A binder for this site on a bacterial EthD family reductase faces a mixed chemical problem. Helices and strands present methionines, phenylalanines and valines, which can be buried against nonpolar side chains, but among them lie glutamates, which are costly to strip of water without a polar partner.

Target sequence: MIKVSVFYPNEEGKTFDMAYYLDKHVPLVSKTLGAALKDSSYEKGLAATEPDTPAPYVAIASLYFESMEEFGKAFEQAAPTLMADLPNFTDIEPVGQISEVMG

Starting nanobody (VHH): QVQLVESGGGLVQAGGSLRLSCAASGFTLRSAIVWWYRQAPGKEREWVAAIIVSSDSTWYADSVKGRFTISRDNAKNTVYLQMNSLKPEDTAVYYCNVFNFPSLADYESYWGQGTQVTVSA

A model of the two together, with the target as the first chain:
């Protein structure tokens, strides 16, 4: 199983429209990735584990695919649509990570 | 200007070997995912193999596992597909696709023109 993590860094002067993200972008992710998306979660950052420290990320998405093949096909198809929607809710540069699920 | 150029295709007898190359210009492959696909006439494009260049992690379709090996040469900015024990069913145009993922906002996806592999019985 392949996990794609998307991190939105919490940076001074940047904005993130959580309402648009949840109401428009998240459904768009499900629609464009379709059956290839086996599971997903979307998180709002609350705090860092250090005292009195803001969350390092305002939002995190976790996207799960059965295999590298399924991920590659789905992302190639969906990426133009999903990337074009980014400016509608954020000026944050998202950080992506591709992981193999080991446990 | 980004370009991907596949090479190394040709006509080979069943049981033979070929090495395909996917050479990139205009960017480095160091942080890329490289995909190999193939398409036989009248059939849908089929995934063959993938490599995450930075970690050397590789994946293969079941139909080629144990026969094909994907590798890289960072100095030549090139990914290879070594094809051994070729079968007539491997006859297709082979394509490389590169996906650079420096950020989700600046994803890059490029396709080569393809190289023909023909395996005779």
């Amino acid at each position: 199983m392949i996990k794609v993590s998307v991190f939105y860094p919490n940076e001074e002067g940047k904005t993130f429209d959580m309402a648009y993200y949840l109401d428009k972008h998240v459904p768009l992710v499900s629609k464009t990735l379709g059956a290839a998306l086996k599971d997903s979660s979307y998180e709002k950052g609350l705090a860092a584990t250090e005292p009195d420290t803001p969350a390092p990320y305002v939002a995190i998405a976790s996207l799960y695919f059965e295999s590298m093949e399924e991920f590659g096909k789905a992302f190639e198809q969906a990426a133009p649509t999903l990337m074009a929607d980014l400016p509608n809710f954020t000026d944050i540069e998202p950080v992506g990570q591709i992981s193999e699920v080991m446990g | 200007q980004v370009q991907l150029v596949e090479s190394g295709g040709g006509l080979v007898q069943a049981g033979g070997s070929l090495r395909l190359s996917c050479a990139a210009s205009g960017f480095t492959l160091r942080s890329a995912i490289v995909w190999w696909y193939r398409q036989a006439p009248g059939k849908e494009r089929e995934w063959v193999a993938a490599i995450i260049v930075s970690s050397d992690s590789t994946w293969y379709a079941d139909s080629v596992k144990g026969r094909f090996t994907i590798s890289r040469d960072n100095a030549k900015n090139t990914v290879y597909l070594q094809m051994n024990s070729l079968k007539p069913e491997d006859t297709a145009v082979y394509y490389c696709n590169v996906f650079n993922f420096p950020s989700l906002a600046d994803y890059e996806s490029y396709w080569g023109q393809g190289t023909q592999v023909t395996v005779s019985a």

Residues are numbered sequentially along each chain, not by an antibody scheme. All structures and outcomes here were computed, with a model's assessment of the interface standing in for any assay.

In the starting design, binder Trp35, Ile52 and Trp59 gathered around the target's helical Met68. The binder's CDR3 loop covered target Phe75 and Met83, reached the strand residue Val6, and formed hydrogen bonds to target Glu76 and Glu93. Each variant was made from, and compared with, the running best.

## Variant 1: W59L

With W59L in CDR2, the nanobody was predicted to bind far more weakly. Binder Trp59 had lain against target Met68, and the leucine variant gave no reliable pose from which to read new contacts. A broad indole probably covers the flexible methionine in a way that leucine cannot.

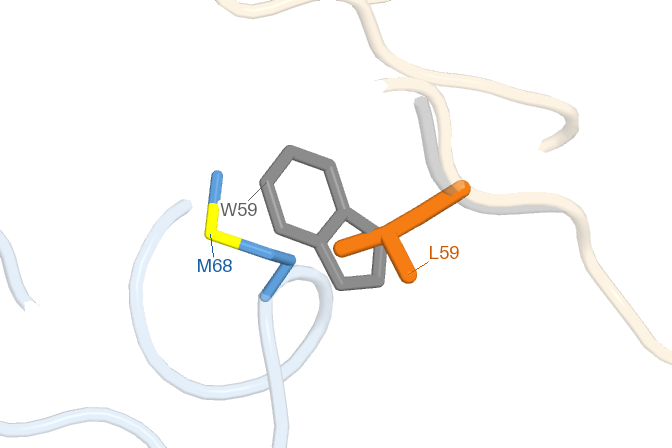
W59L laid onto the earlier design's pose beside target Met68, with the old side chain gray, the new one orange and target residues blue. Dashes in these pictures mark polar contacts in a single prediction; some don't hold up in repeat predictions, and the text doesn't count them.

## Variant 2: L104F

L104F in CDR3 raised predicted affinity and became the running best. The leucine had touched target Val6, Phe75, Met83 and Pro94. Phenylalanine kept these partners and also reached the strand residues Val4 and Gly96, although binder Ile33 lost contact with target Ile98. The larger, flat ring seemed to fill this nonpolar pocket between helix and strands more completely.

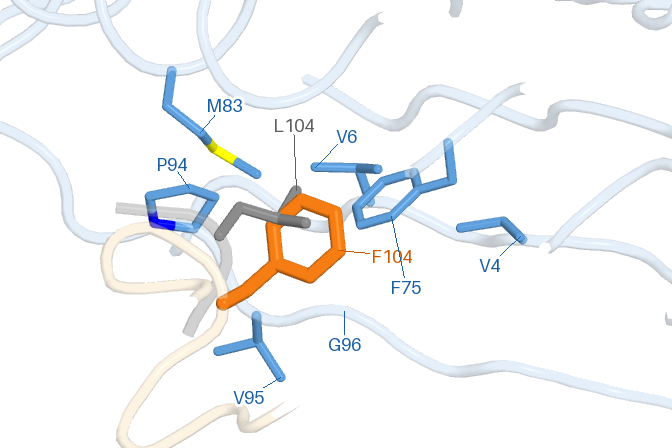
L104F among target Val4, Val6, Phe75, Met83, Pro94, Val95 and Gly96.

## Variant 3: I33L

The CDR1 replacement I33L ranked far lower. In the running best, Ile33 rested on target Met68, whereas leucine only grazed Met68, Phe71 and Ile98. Binder Trp35 also lost target Met68, and binder Phe104 lost target Phe75. Since the two side chains are isomers, shape was the likely cause: branching next to the backbone may suit this tight space better.

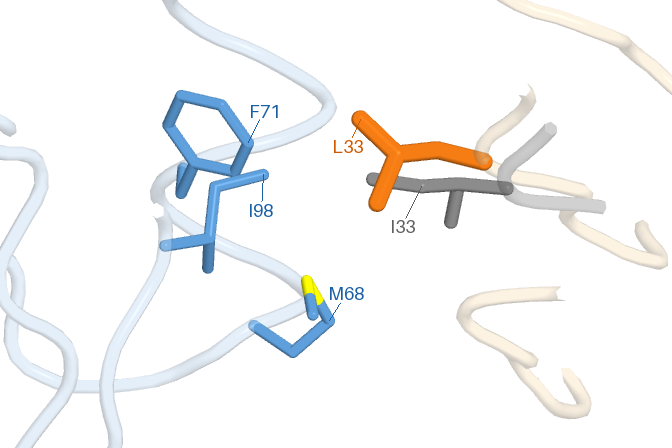
I33L with target Met68, Phe71 and Ile98.

## Variant 4: F104W+A105E

Predicted affinity fell sharply with F104W+A105E in CDR3. Tryptophan stayed in the pocket but exchanged target Val4 for Val95. Ala105 had touched target Pro94, while the glutamate found no lasting partner, and binder Ser109 lost its hydrogen bond to target Glu76. An oversized ring or a new charge near target Glu93 could each have been responsible.

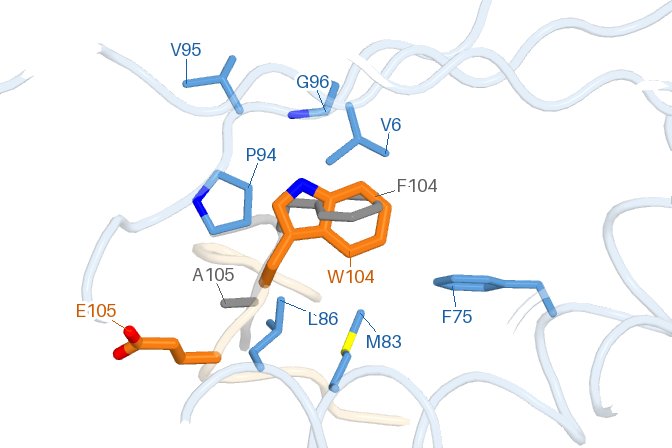
F104W+A105E with target Val6, Phe75, Met83, Leu86, Pro94, Val95 and Gly96.

## Variant 5: S54A+S57D

The modelled interaction grew stronger with S54A+S57D in CDR2, and both replacements were carried forward. Neither position made steady contact with the target before or after, and the only addition was binder Ser109 settling against target Glu76. The contacts did little to explain the gain, which could not be assigned to either replacement.

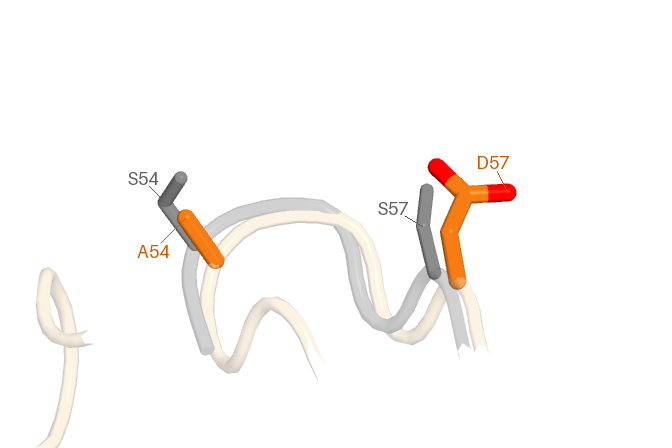
S54A+S57D, with no target residue near enough to be drawn.

## Variant 6: S103P

S103P in CDR3 was expected to reduce affinity greatly. Serine had hydrogen-bonded to Glu93 in a target loop, which proline scarcely reached. Binder Phe104 lost target Val4, and binder Ala105 moved from target Pro94 to Glu93. These shifts suggested that proline's constrained backbone distorted the loop next to its pocket-filling residue.

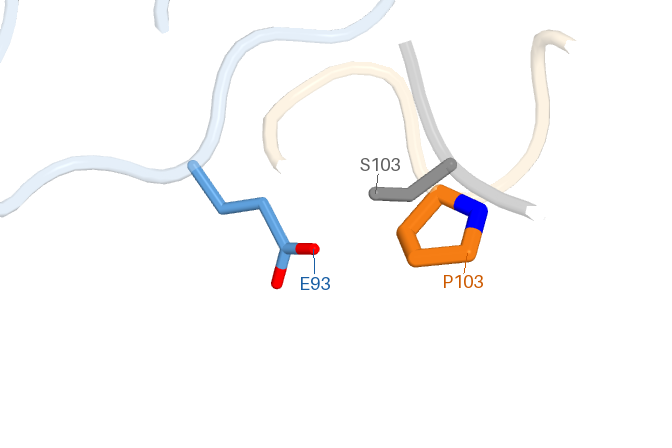
S103P beside target Glu93.

## Variant 7: S109G

The variant carrying S109G in CDR3 was predicted to bind much more weakly. Ser109 had both touched and hydrogen-bonded to the target's helical Glu76, whereas glycine made no steady contact. Binder Phe104 also withdrew from target Val4. Removing the hydroxyl probably deprived the carboxylate of a partner, and glycine may have loosened the loop as well.

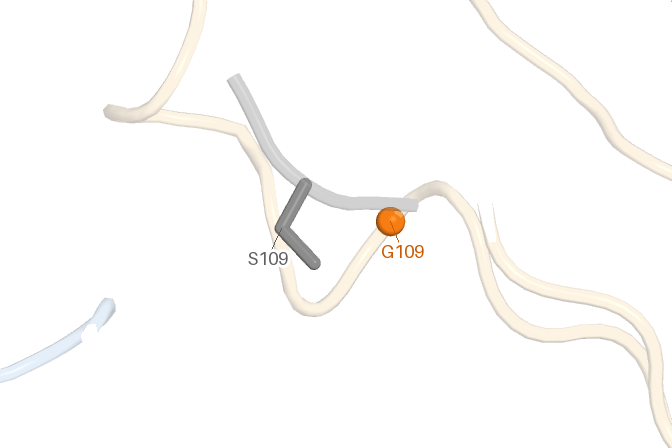
S109G with the old binder laid onto the new pose and no target residue near enough to be drawn.

## Variant 8: Y107F

Y107F in CDR3 ranked higher and became the running best. Tyrosine had lain against target Phe75 and Ala79; phenylalanine kept both and added Glu76, while binder Ile33 gained target Phe71. The tyrosine hydroxyl had made no hydrogen bond to the target, so removing it plausibly let the ring settle against the helix at a lower desolvation cost.

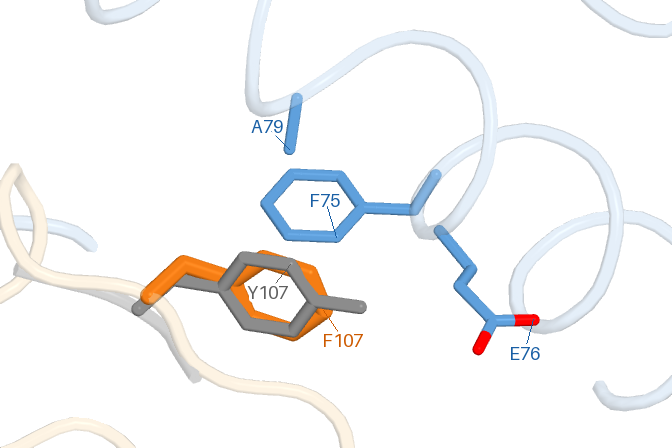
Y107F against target Phe75, Glu76 and Ala79.

## Variant 9: N97Y

N97Y, at the base of CDR3, made the modelled interaction much weaker. Asparagine had only brushed target Glu76, and tyrosine pressed against it. However, binder Phe99 lost target Gly72 and Glu76, and binder Phe101 lost target Phe75. The added bulk apparently won its contact by displacing rings that were already well placed.

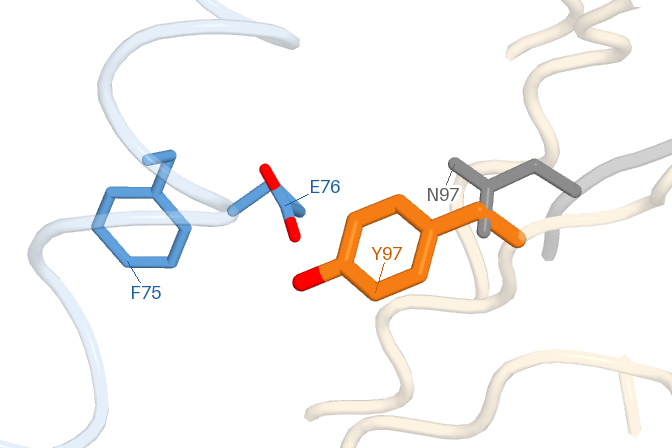
N97Y near target Phe75 and Glu76.

## Variant 10: F104Y+F107Y

Predicted affinity dropped steeply with F104Y+F107Y, which put a hydroxyl on each of these CDR3 rings. Tyr104 gained target Leu86 but lost Val4, Phe75 and Gly96, and Tyr107 exchanged target Glu76 for Met83. The hydrogen bond from binder Ser109 to target Glu76 also disappeared. Restoring Tyr107 undid an earlier gain, but the size of the fall suggested that a hydroxyl in the nonpolar pocket was costly too.

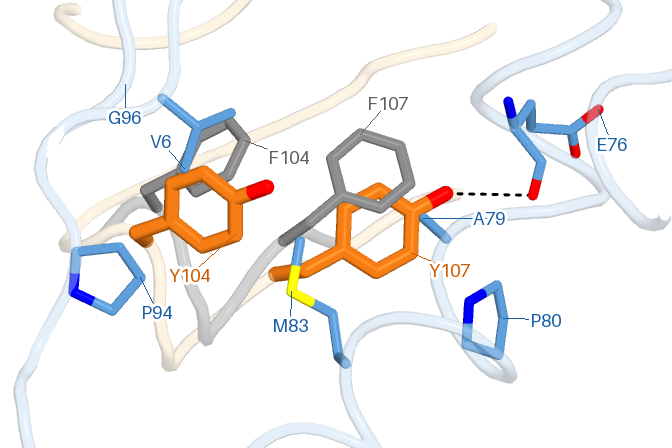
F104Y+F107Y with target Val6, Glu76, Ala79, Pro80, Met83, Pro94 and Gly96.

## Variant 11: I52T

I52T in CDR2 was predicted to bind more weakly. Isoleucine had sat against target Met68, which threonine hardly touched, and binder Ile33 lost target Phe71. Threonine is also branched next to the backbone, but being shorter and more polar it probably left the methionine less well covered.

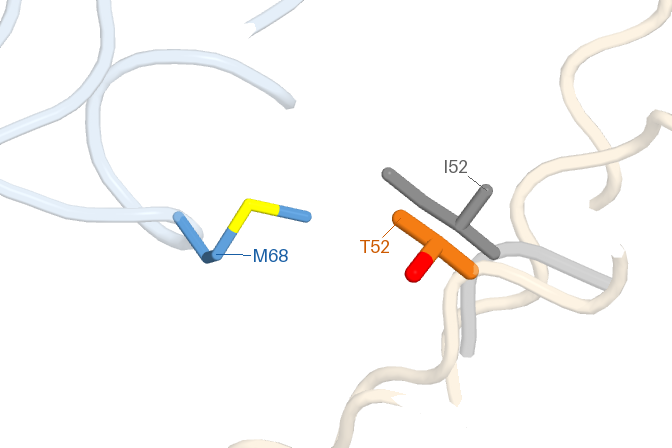
I52T beside target Met68.

## Variant 12: W35Y+A105F

The pair W35Y+A105F, in CDR1 and CDR3, ranked lower. Trp35 had contacted target Met68, Phe71 and Gly72; tyrosine gave up Phe71 but hydrogen-bonded to the backbone of Met68 and Gly72. Phe105 kept alanine's contact with target Pro94 and added Leu86 and Glu93, while binder Phe104 lost target Val4. The new contacts seemed not to repay the lost nonpolar packing, though neither replacement was tested alone.

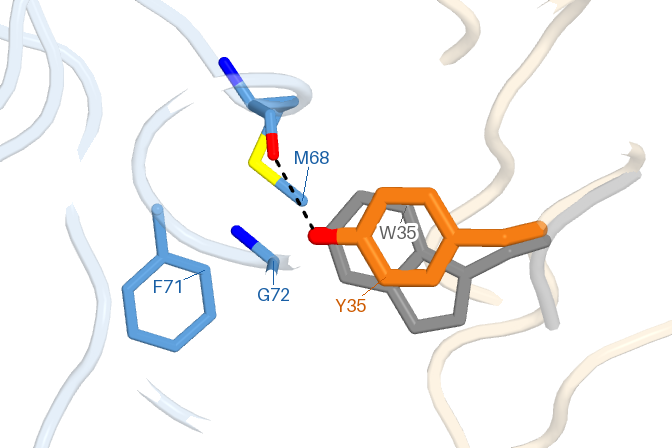
W35Y with target Met68, Phe71 and Gly72.

## Variant 13: S103N

S103N in CDR3 left predicted affinity essentially unchanged, and serine was retained. Asparagine lost the hydrogen bond to target Glu93 and stayed only at the edge of contact. That bond therefore appeared dispensable, supporting the inference that proline had done its damage here through loop geometry.

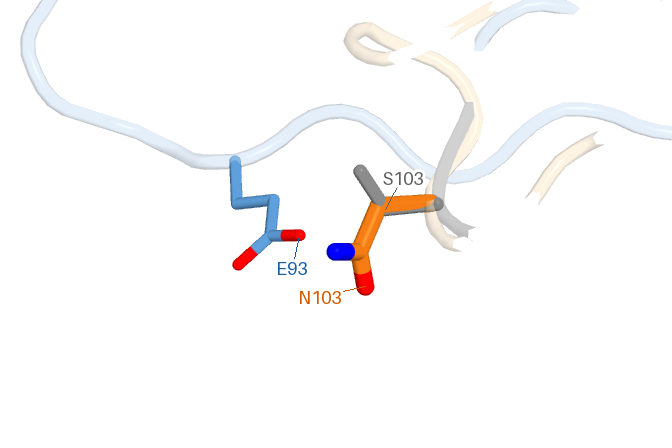
S103N beside target Glu93.

## Variant 14: I52Y+F104Y

I52Y+F104Y, in CDR2 and CDR3, was expected to reduce affinity severely. Ile52 had covered target Met68 and Phe104 had filled the pocket over target Val4 and Val6, but the variant could not be placed with confidence. Crowding at the methionine and a buried hydroxyl in the pocket were both plausible causes, and their effects could not be separated.

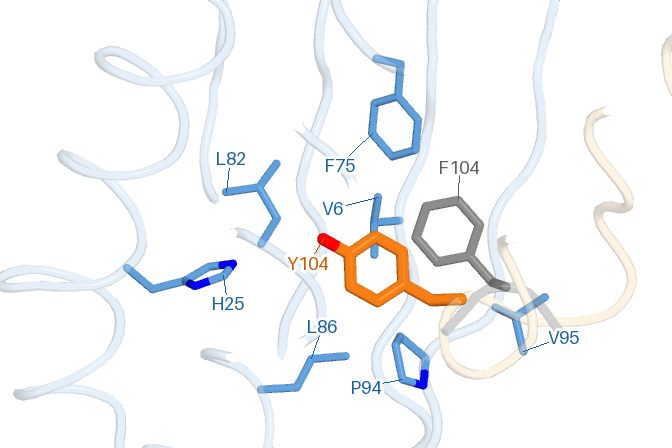
F104Y with target Val6, His25, Phe75, Leu82, Leu86, Pro94 and Val95.

## Variant 15: F107I

With F107I in CDR3, the modelled interaction weakened greatly. The ring had spanned target Phe75, Glu76 and Ala79, whereas isoleucine touched only Met83. Binder Phe104 lost target Met83, and binder Ser109 no longer hydrogen-bonded to target Glu76. Hydrophobicity alone seemed insufficient, since both aromatic residues tried here had lain along the helix and ranked higher.

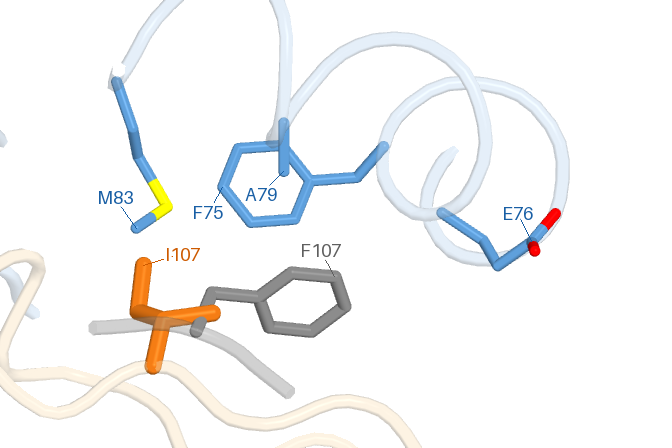
F107I with target Phe75, Glu76, Ala79 and Met83.

## Variant 16: S109G

S109G, now made in the design containing Phe107, again ranked far lower. The serine's hydrogen bond and packing with target Glu76 vanished, and the pose shifted. Binder Ile33 and Ile52 left target Met68, and binder Asp62 came close to the like-charged target Glu69. The repeated loss suggested that this small polar residue helped hold the whole nanobody in register.

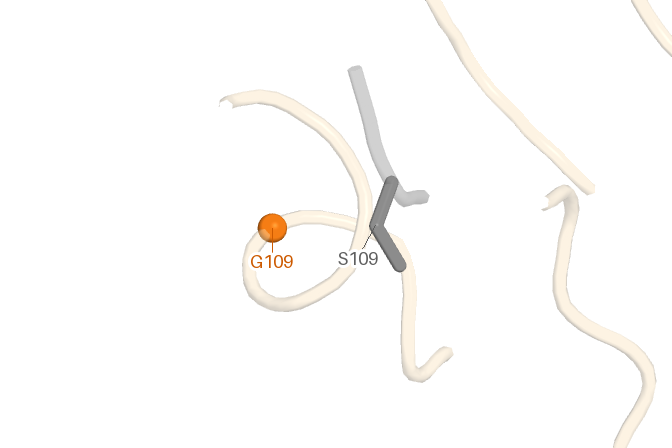
S109G with the old binder laid onto the new pose and no target residue within drawing range.

## The final design

The best design overall was variant 8, carrying S54A+S57D+L104F+Y107F. It ranked far above the start, and its interface was predicted with confidence.

Final sequence: QVQLVESGGGLVQAGGSLRLSCAASGFTLRSAIVWWYRQAPGKEREWVAAIIVASDDTWYADSVKGRFTISRDNAKNTVYLQMNSLKPEDTAVYYCNVFNFPSFADFESYWGQGTQVTVSA

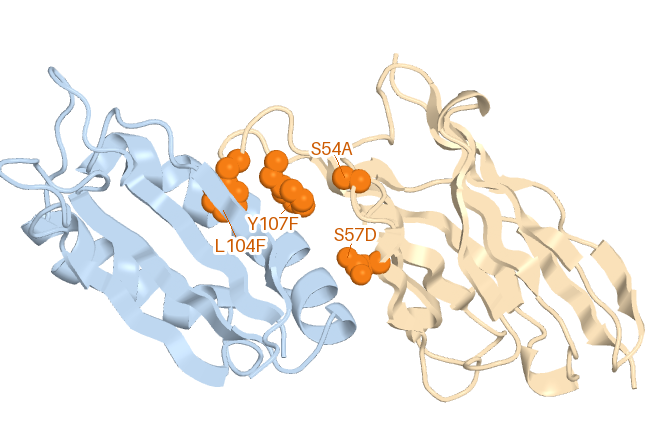
The final complex, with the target pale blue, the binder pale orange and side chains differing from the start as orange spheres.

The predictions favored two nonpolar patches on this target. Around its Met68, Phe71 and Gly72, the binder did best with tryptophans at 35 and 59 and isoleucines at 33 and 52. Toward its Phe75 and the neighboring strands, they favored phenylalanine at binder position 104 to fill the pocket and at 107 to lie along the helix, with binder Phe99 and Phe101 left undisturbed. Among polar contacts, they favored a hydrogen bond donor at binder position 109 for target Glu76, which framework Trp111 also engaged, while the bond to target Glu93 appeared optional.

The predictions argued against smaller or differently branched side chains around target Met68, and against bulk at binder position 97, proline at 103, isoleucine at 107 and glycine at 109. Tyrosine and tryptophan at 104 were also disfavored, though each was tried only alongside another replacement. Overall, the modelled site preferred closely fitted nonpolar side chains, with a polar partner kept for target Glu76.